The target is a bacterial protein containing a methylated-DNA-[protein]-cysteine S-methyltransferase DNA binding domain: MFNLSGQVFKVVRKIPRGGFLTYKEVARLANRPRAWRAVGNILNKNPDFKTIPCHRVIRSDGEIGGYRYGAKRKIALLKKEGIIINSNGKITFRPPK

The starting binder is a nanobody (VHH): QVQLVESGGGLVQAGGSLRLSCAASGFSVIHFNMAWYRQAPGKEREWVAAILAGGGETKYADSVKGRFTISRDNAKNTVYLQMNSLKPEDTAVYYCYVKRRRNYWGQGTQVTVSA

Here is the predicted structure of the unmutated complex.
Amino acid sequence: MFNLSGQVFKVVRKIPRGGFLTYKEVARLANRPRAWRAVGNILNKNPDFKTIPCHRVIRSDGEIGGYRYGAKRKIALLKKEGIIINSNGKITFRPPK
Amino acid sequence: QVQLVESGGGLVQAGGSLRLSCAASGFSVIHFNMAWYRQAPGKEREWVAAILAGGGETKYADSVKGRFTISRDNAKNTVYLQMNSLKPEDTAVYYCYVKRRRNYWGQGTQVTVSA
Repeated sequence: MFNLSGQVFKVVRKIPRGGFLTYKEVARLANRPRAWRAVGNILNKNPDFKTIPCHRVIRSDGEIGGYRYGAKRKIALLKKEGIIINSNGKITFRPPK
Repeated sequence: QVQLVESGGGLVQAGGSLRLSCAASGFSVIHFNMAWYRQAPGKEREWVAAILAGGGETKYADSVKGRFTISRDNAKNTVYLQMNSLKPEDTAVYYCYVKRRRNYWGQGTQVTVSA
């Protein structure tokens, strides 16, 4: 019998600094591939922001998504970790030279 | 310890195919953008292809579009470059790349395409 919240937090704990997953990827890795909306709700209720890095979960279209402490804070955390975010608030790819 | 180990290079005739592998350790490839670069003798290293974190979108340099395919196997922690319709101009050392806190490069694998 699976607890979806527990599985989601297990997946998210493993996301390293500078990495990210999408809500859909978190749902799939938690063995509930169609439950990505529930993942968002679960992460909004994160009991331990210091150890569960829910800011590292983003939308599949590159939009940052929600964060309990606001999108501006989420963007700041991601940028501090080396993730490139454009002026529209979307995660982007820039190949190094 | 982050390591990237390329394999699968070799000598092939023009029009042939090769599949390169990049075995990663010390991190999981699902979380990071991964890329292939190449460097021909006397030339600057150039980007070839990337596979993005966040769903696995792929990107290609114009010179290889339609001929090369980047992919990954998250269970094996390995990134691949399938190279088809090879040309002598594809001759180079091919490098696997990831940026984490800093840039990490593999040691490279030689691809030589003969006429």

The site consists mostly of target loops, notably Ile15 to Thr22, Ile58 to Gly62 and the stretch from Ile91 onward, bordered by helical residues including Glu25 and Leu29. The nanobody's CDR1 lies against target Pro16 and Leu21, while its CDR2 reaches Phe20, Glu25 and Phe93. Its framework also takes part: Trp47 rests on target Phe93 and Pro95, Tyr37 hydrogen-bonds to the backbone of target Pro96, and Arg72 forms a salt bridge with target Glu25.

Numbering is sequential along each chain, and all mutations are in the binder. Every structure and effect here is computed by comparing modelled interfaces, not measured.

## Round 1: positions 30 and 101

I30Y+R101D is a far poorer predicted binder than the starting design. Binder Ile30 packs against target Leu21, and binder Arg101 only grazes target Arg17. Aspartate might seem a good partner for that arginine, but the variant has no reliable pose in which to check.

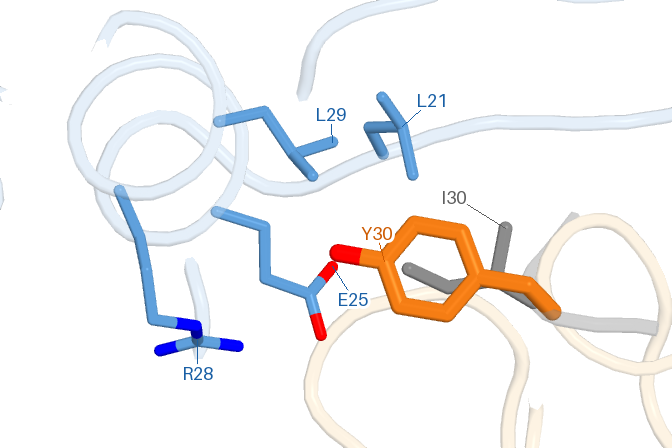
I30Y near target Leu21, Glu25, Arg28 and Leu29, with the old side chain gray, the new one orange and target residues blue. Each close-up shows one of several predicted models, with close polar atoms joined by dashes; only those that persist from model to model count as bonds in the text.

## Round 2: position 52

L52I leaves predicted affinity about level. Leucine lies against target Phe93, whereas its branched isomer meets target Phe20, and binder Arg72 loses its salt bridge. One aromatic partner appears to replace another without net gain.

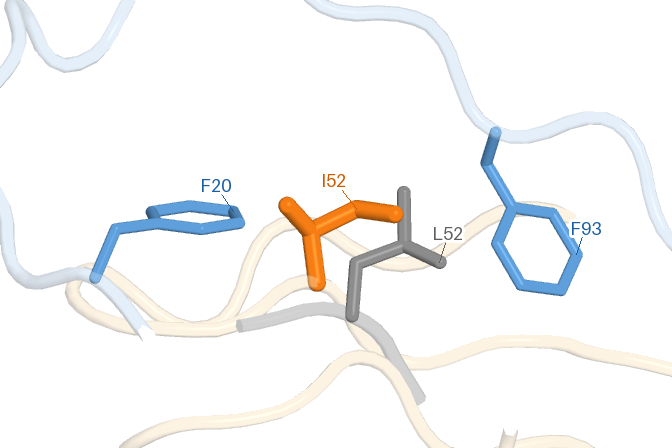
L52I with target Phe20 and Phe93.

## Round 3: positions 32, 33 and 54

With F32W+N33A+G54E, predicted affinity is far lower. Binder Phe32 covers target Pro16, Gly18 and Gly19, where the glycines leave backbone exposed to a flat ring. Binder Asn33 touches target Phe93, and Gly54 skims the surface near target Glu25. Added bulk, lost packing or charge repulsion could each matter, but the new pose is too uncertain to tell.

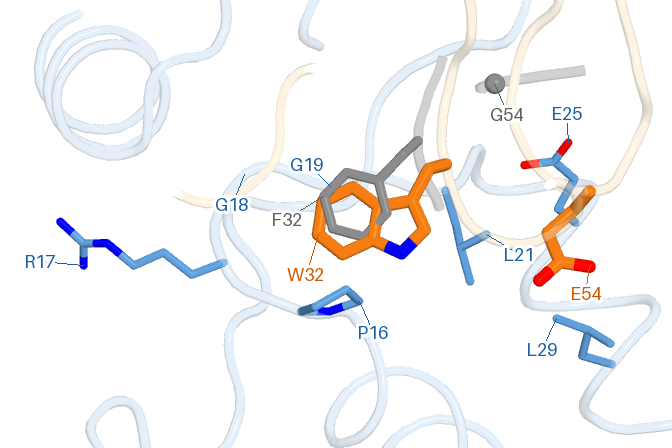
F32W and G54E with target Pro16 to Gly19, Leu21, Glu25 and Leu29.

## Round 4: positions 30 and 101

I30V+R101F gives a much poorer predicted binder. Valine shortens the side chain facing target Leu21, and phenylalanine removes a charge from CDR3. The variant cannot be placed with confidence, and the light original contacts do not explain so large a loss.

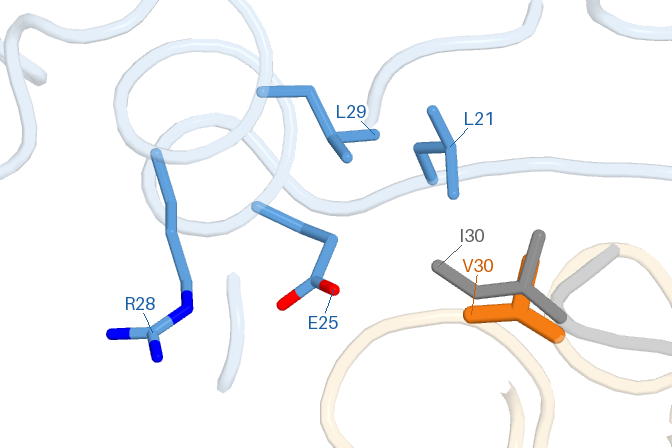
I30V near target Leu21, Glu25, Arg28 and Leu29.

## Round 5: positions 31, 32 and 101

Predicted affinity is much lower for H31R+F32D+R101V. Binder His31 nestles against target Ile15, Pro16 and Leu21 and makes a backbone-to-backbone hydrogen bond with target Phe20. No dependable pose emerges; replacing two adjacent rings with charged groups plausibly suits this largely nonpolar patch badly.

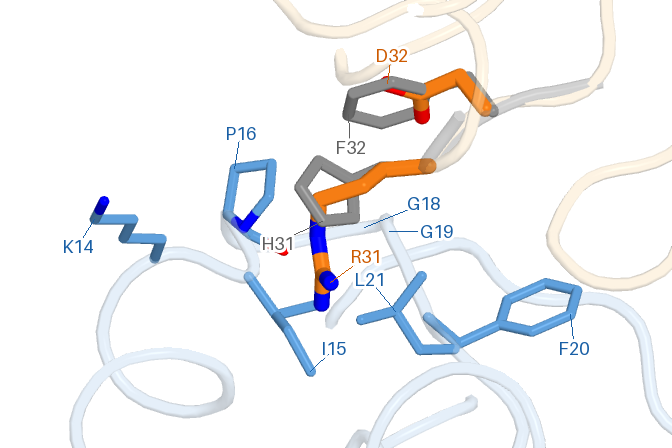
H31R and F32D, laid onto the earlier design's pose, with target Lys14 to Pro16 and Gly18 to Leu21.

## Round 6: positions 30, 32 and 101

I30E+F32Q+R101D is a far poorer predicted binder. Polar side chains replace the hydrophobic ones on target Leu21 and Pro16, which would make burial more costly. That remains an inference, since the docking is uncertain and position 101 changes too.

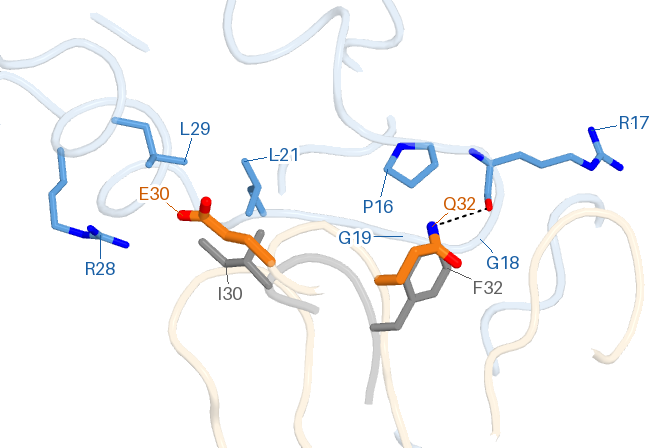
F32Q and I30E with target Pro16 to Gly19, Leu21, Arg28 and Leu29.

## Round 7: position 55

G55H lowers predicted affinity. The backbone of binder Gly55 hydrogen-bonds to target Glu25, and with histidine there the complex has no trustworthy pose. The ring may be hard to accommodate in this arrangement of CDR2.

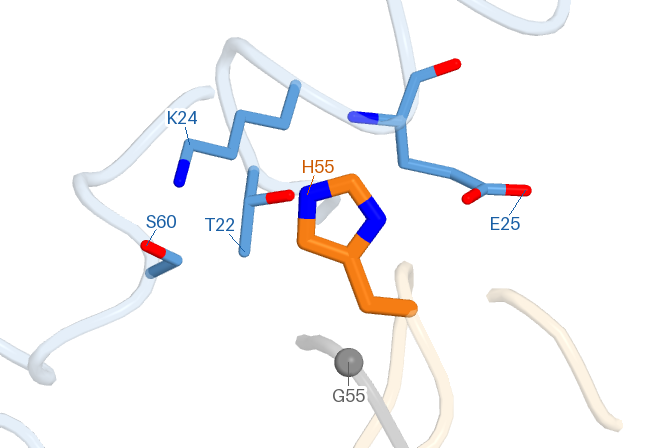
G55H near target Thr22, Lys24, Glu25 and Ser60.

## Round 8: positions 30, 32 and 97

For I30H+F32M+Y97F, predicted affinity is far lower. The mutations alter the contacts with target Leu21, Pro16 and Pro96, respectively. Methionine is hydrophobic but lacks phenylalanine's flat face, though without a settled pose no single mutation can be blamed.

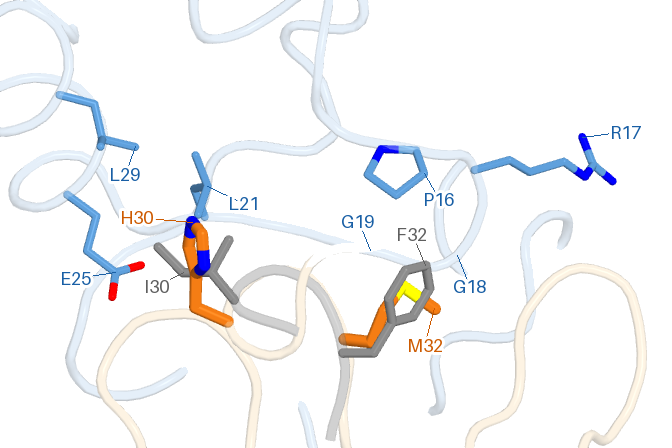
F32M and I30H with target Pro16 to Gly19, Leu21, Glu25 and Leu29.

## Round 9: positions 53, 54 and 55

A53F+G54R+G55N makes a much poorer predicted binder. Binder Ala53 sits against target Phe20, followed by two glycines that let CDR2 approach closely. Enlarging all three may crowd the loop, although the variant's placement is unreliable.

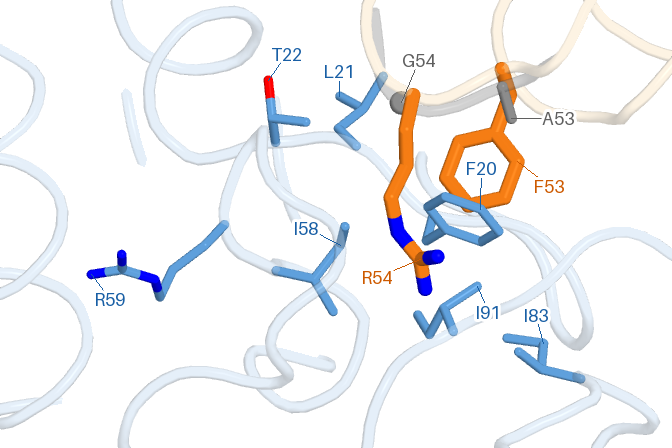
G54R and A53F, laid onto the earlier design's pose, with target Phe20 to Thr22, Ile58, Arg59, Ile83 and Ile91.

## Round 10: position 54

Predicted affinity is lower with G54I. Where glycine makes only glancing contact, isoleucine packs against target Phe20, Ile58, Ser60 and Ile91. This added packing does not explain the loss; perhaps the loop needs glycine's small size or backbone freedom.

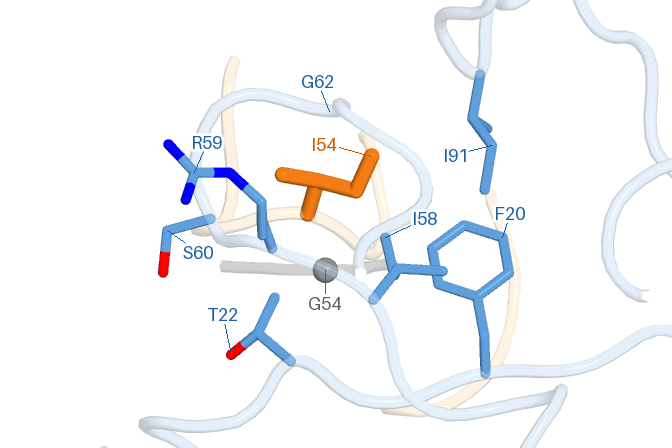
G54I with target Phe20, Thr22, Ile58 to Ser60, Gly62 and Ile91.

## Round 11: position 100

R100Q makes little difference to predicted affinity. Binder Arg100 just brushes target Pro16, and glutamine keeps no consistent contact, suggesting a peripheral position. The starting design remains the running best.

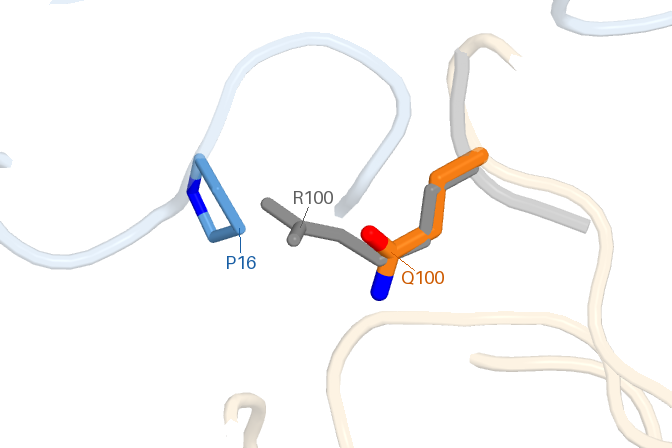
R100Q beside target Pro16.

## Round 12: positions 31, 52 and 56

H31Y+L52I+G56I is a better predicted binder and becomes the running best. Binder Tyr31 keeps histidine's packing and backbone hydrogen bond while extending to target Lys14. Binder Ile52 stays on target Phe93. Ile56 reaches target Thr22, Lys24, Glu25 and Ser60, where glycine had no steady contact. Binder Tyr37 loses its hydrogen bond.

Since L52I alone was neutral, the wider coverage at 31 and 56 is the likelier source of the gain, but neither mutation is isolated.

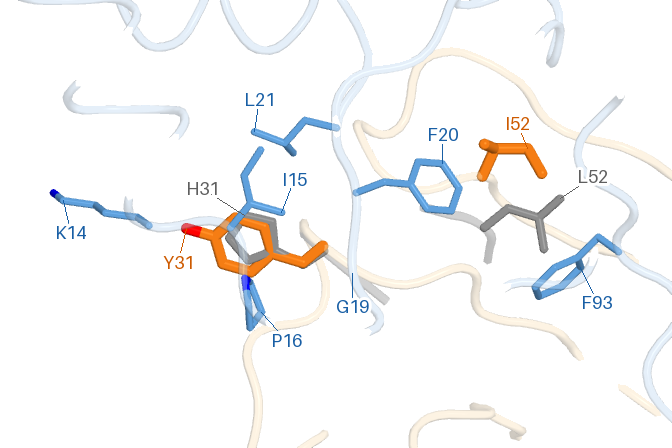
H31Y and L52I with target Lys14 to Pro16, Gly19 to Leu21 and Phe93.

## Round 13: positions 32 and 97

F32L+Y97I has lower predicted affinity than the new running best. Binder Leu32 loses target Pro16 and scarcely reaches Gly18 and Gly19. Binder Tyr97, now resting on target Pro95, gives way to an isoleucine that only grazes Pro96. The thinner packing apparently outweighs the restored Tyr37 hydrogen bond and new contacts from binder Ile56 to target Ile58 and binder Asn103 to target Pro96.

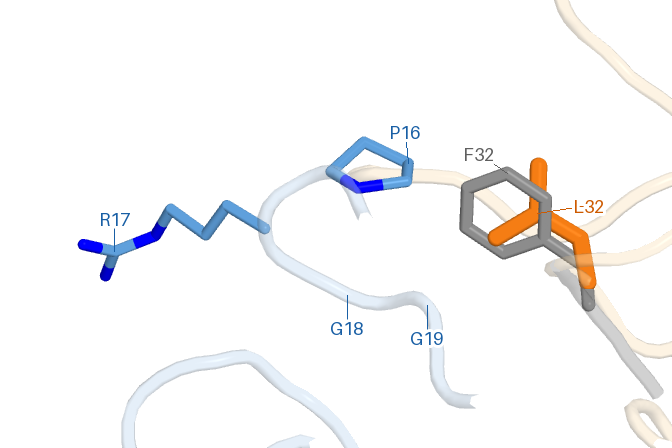
F32L with target Pro16 to Gly19.

## Round 14: positions 30 and 52

I30F+I52P is about as good a predicted binder as the running best, and is not kept. Binder Phe30 meets the same target residues as Ile30 now does (Leu21, Glu25 and Leu29), and Pro52 still touches target Phe93. The backbone of binder Gly54 gains a hydrogen bond to target Thr22, while binder Ile56 comes onto Phe93 and Ala50 leaves it. These exchanges seem to balance.

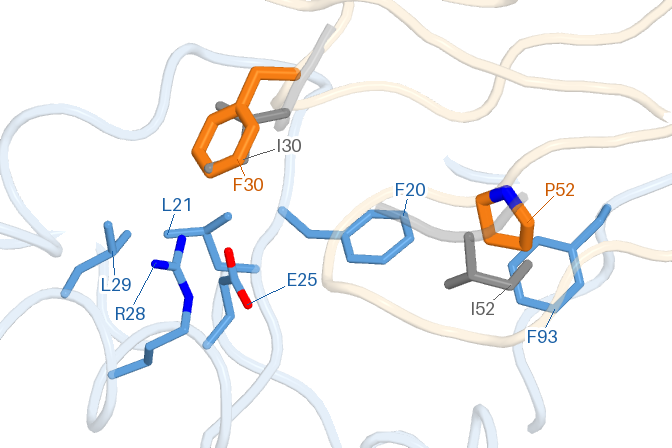
I30F and I52P with target Phe20, Leu21, Glu25, Arg28, Leu29 and Phe93.

## Round 15: position 55

With G55E, predicted affinity is higher, and the mutation joins the running best. Binder Gly55 no longer has a steady contact in this background, so there may be less to disturb than in round 7. The glutamate lies near target Glu25, a like-charge pairing that does not explain the gain. Target Arg28 is also nearby and could offer a compensating positive charge.

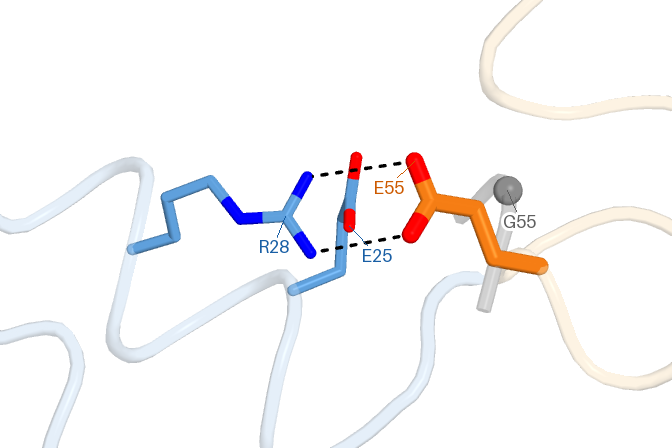
G55E with target Glu25 and Arg28.

## Round 16: positions 50 and 97

A50V+Y97L yields a better predicted binder, and both mutations are kept. Valine, like alanine, packs against target Phe93, but offers more nonpolar surface. Binder Tyr97 touches target Phe93 and Pro96 at this stage, and leucine retains only Pro96. A snugger fit around Phe93 is plausible, though the two effects cannot be separated.

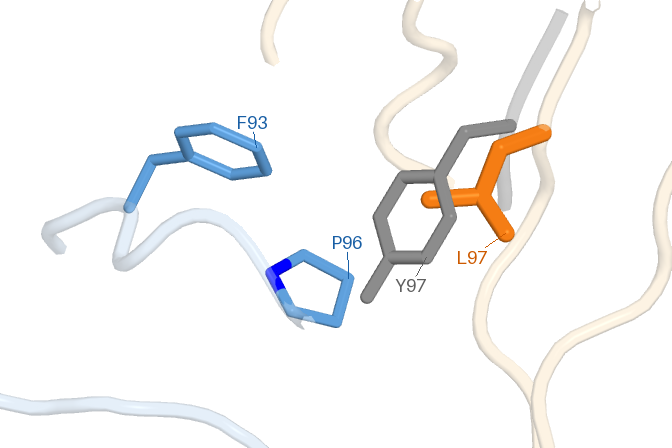
Y97L with target Phe93 and Pro96.

## The final design

The overall best carries H31Y+A50V+L52I+G55E+G56I+Y97L: QVQLVESGGGLVQAGGSLRLSCAASGFSVIYFNMAWYRQAPGKEREWVAVIIAGEIETKYADSVKGRFTISRDNAKNTVYLQMNSLKPEDTAVYYCLVKRRRNYWGQGTQVTVSA

Its predicted affinity is far higher than that of the starting design, and its interface is modelled with confidence. Binder Glu55 forms a salt bridge with target Arg28, supporting the reading of round 15, and the Tyr37 hydrogen bond and Arg72 salt bridge are both present.

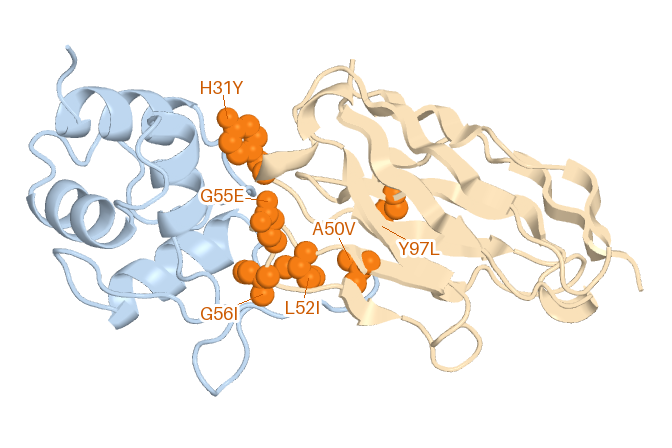
The final complex, with the target pale blue, the binder pale orange and side chains that differ from the start as orange spheres.

## What the target wants

The predictions favor a hydrophobic residue at binder position 30 against target Leu21, and rings at 31 and 32 over the target's Pro16 loop. Tyr31 gives broad coverage, and every variant lacking Phe32 is a poorer predicted binder, although that residue is never changed alone.

Around target Phe93, Pro95 and Pro96, they favor framework Trp47 and Tyr37 together with aliphatic side chains at 50, 52 and 97. In CDR2, the preferred pattern keeps Ala53 and Gly54 small and places isoleucine at 56, finally against target Phe20, Thr22, Ile58, Ser60 and Gly62. Charge pairs with charge: binder Glu55 with target Arg28, and binder Arg72 with target Glu25.

The modelling argues against charged or strongly polar replacements for the CDR1 packing residues, bulk at 54 and, at least in the starting loop, histidine at 55. Binder Arg101 is best left cautiously in place despite its nearness to target Arg17, since it is replaced only alongside CDR1 mutations, always with much lower predicted affinity.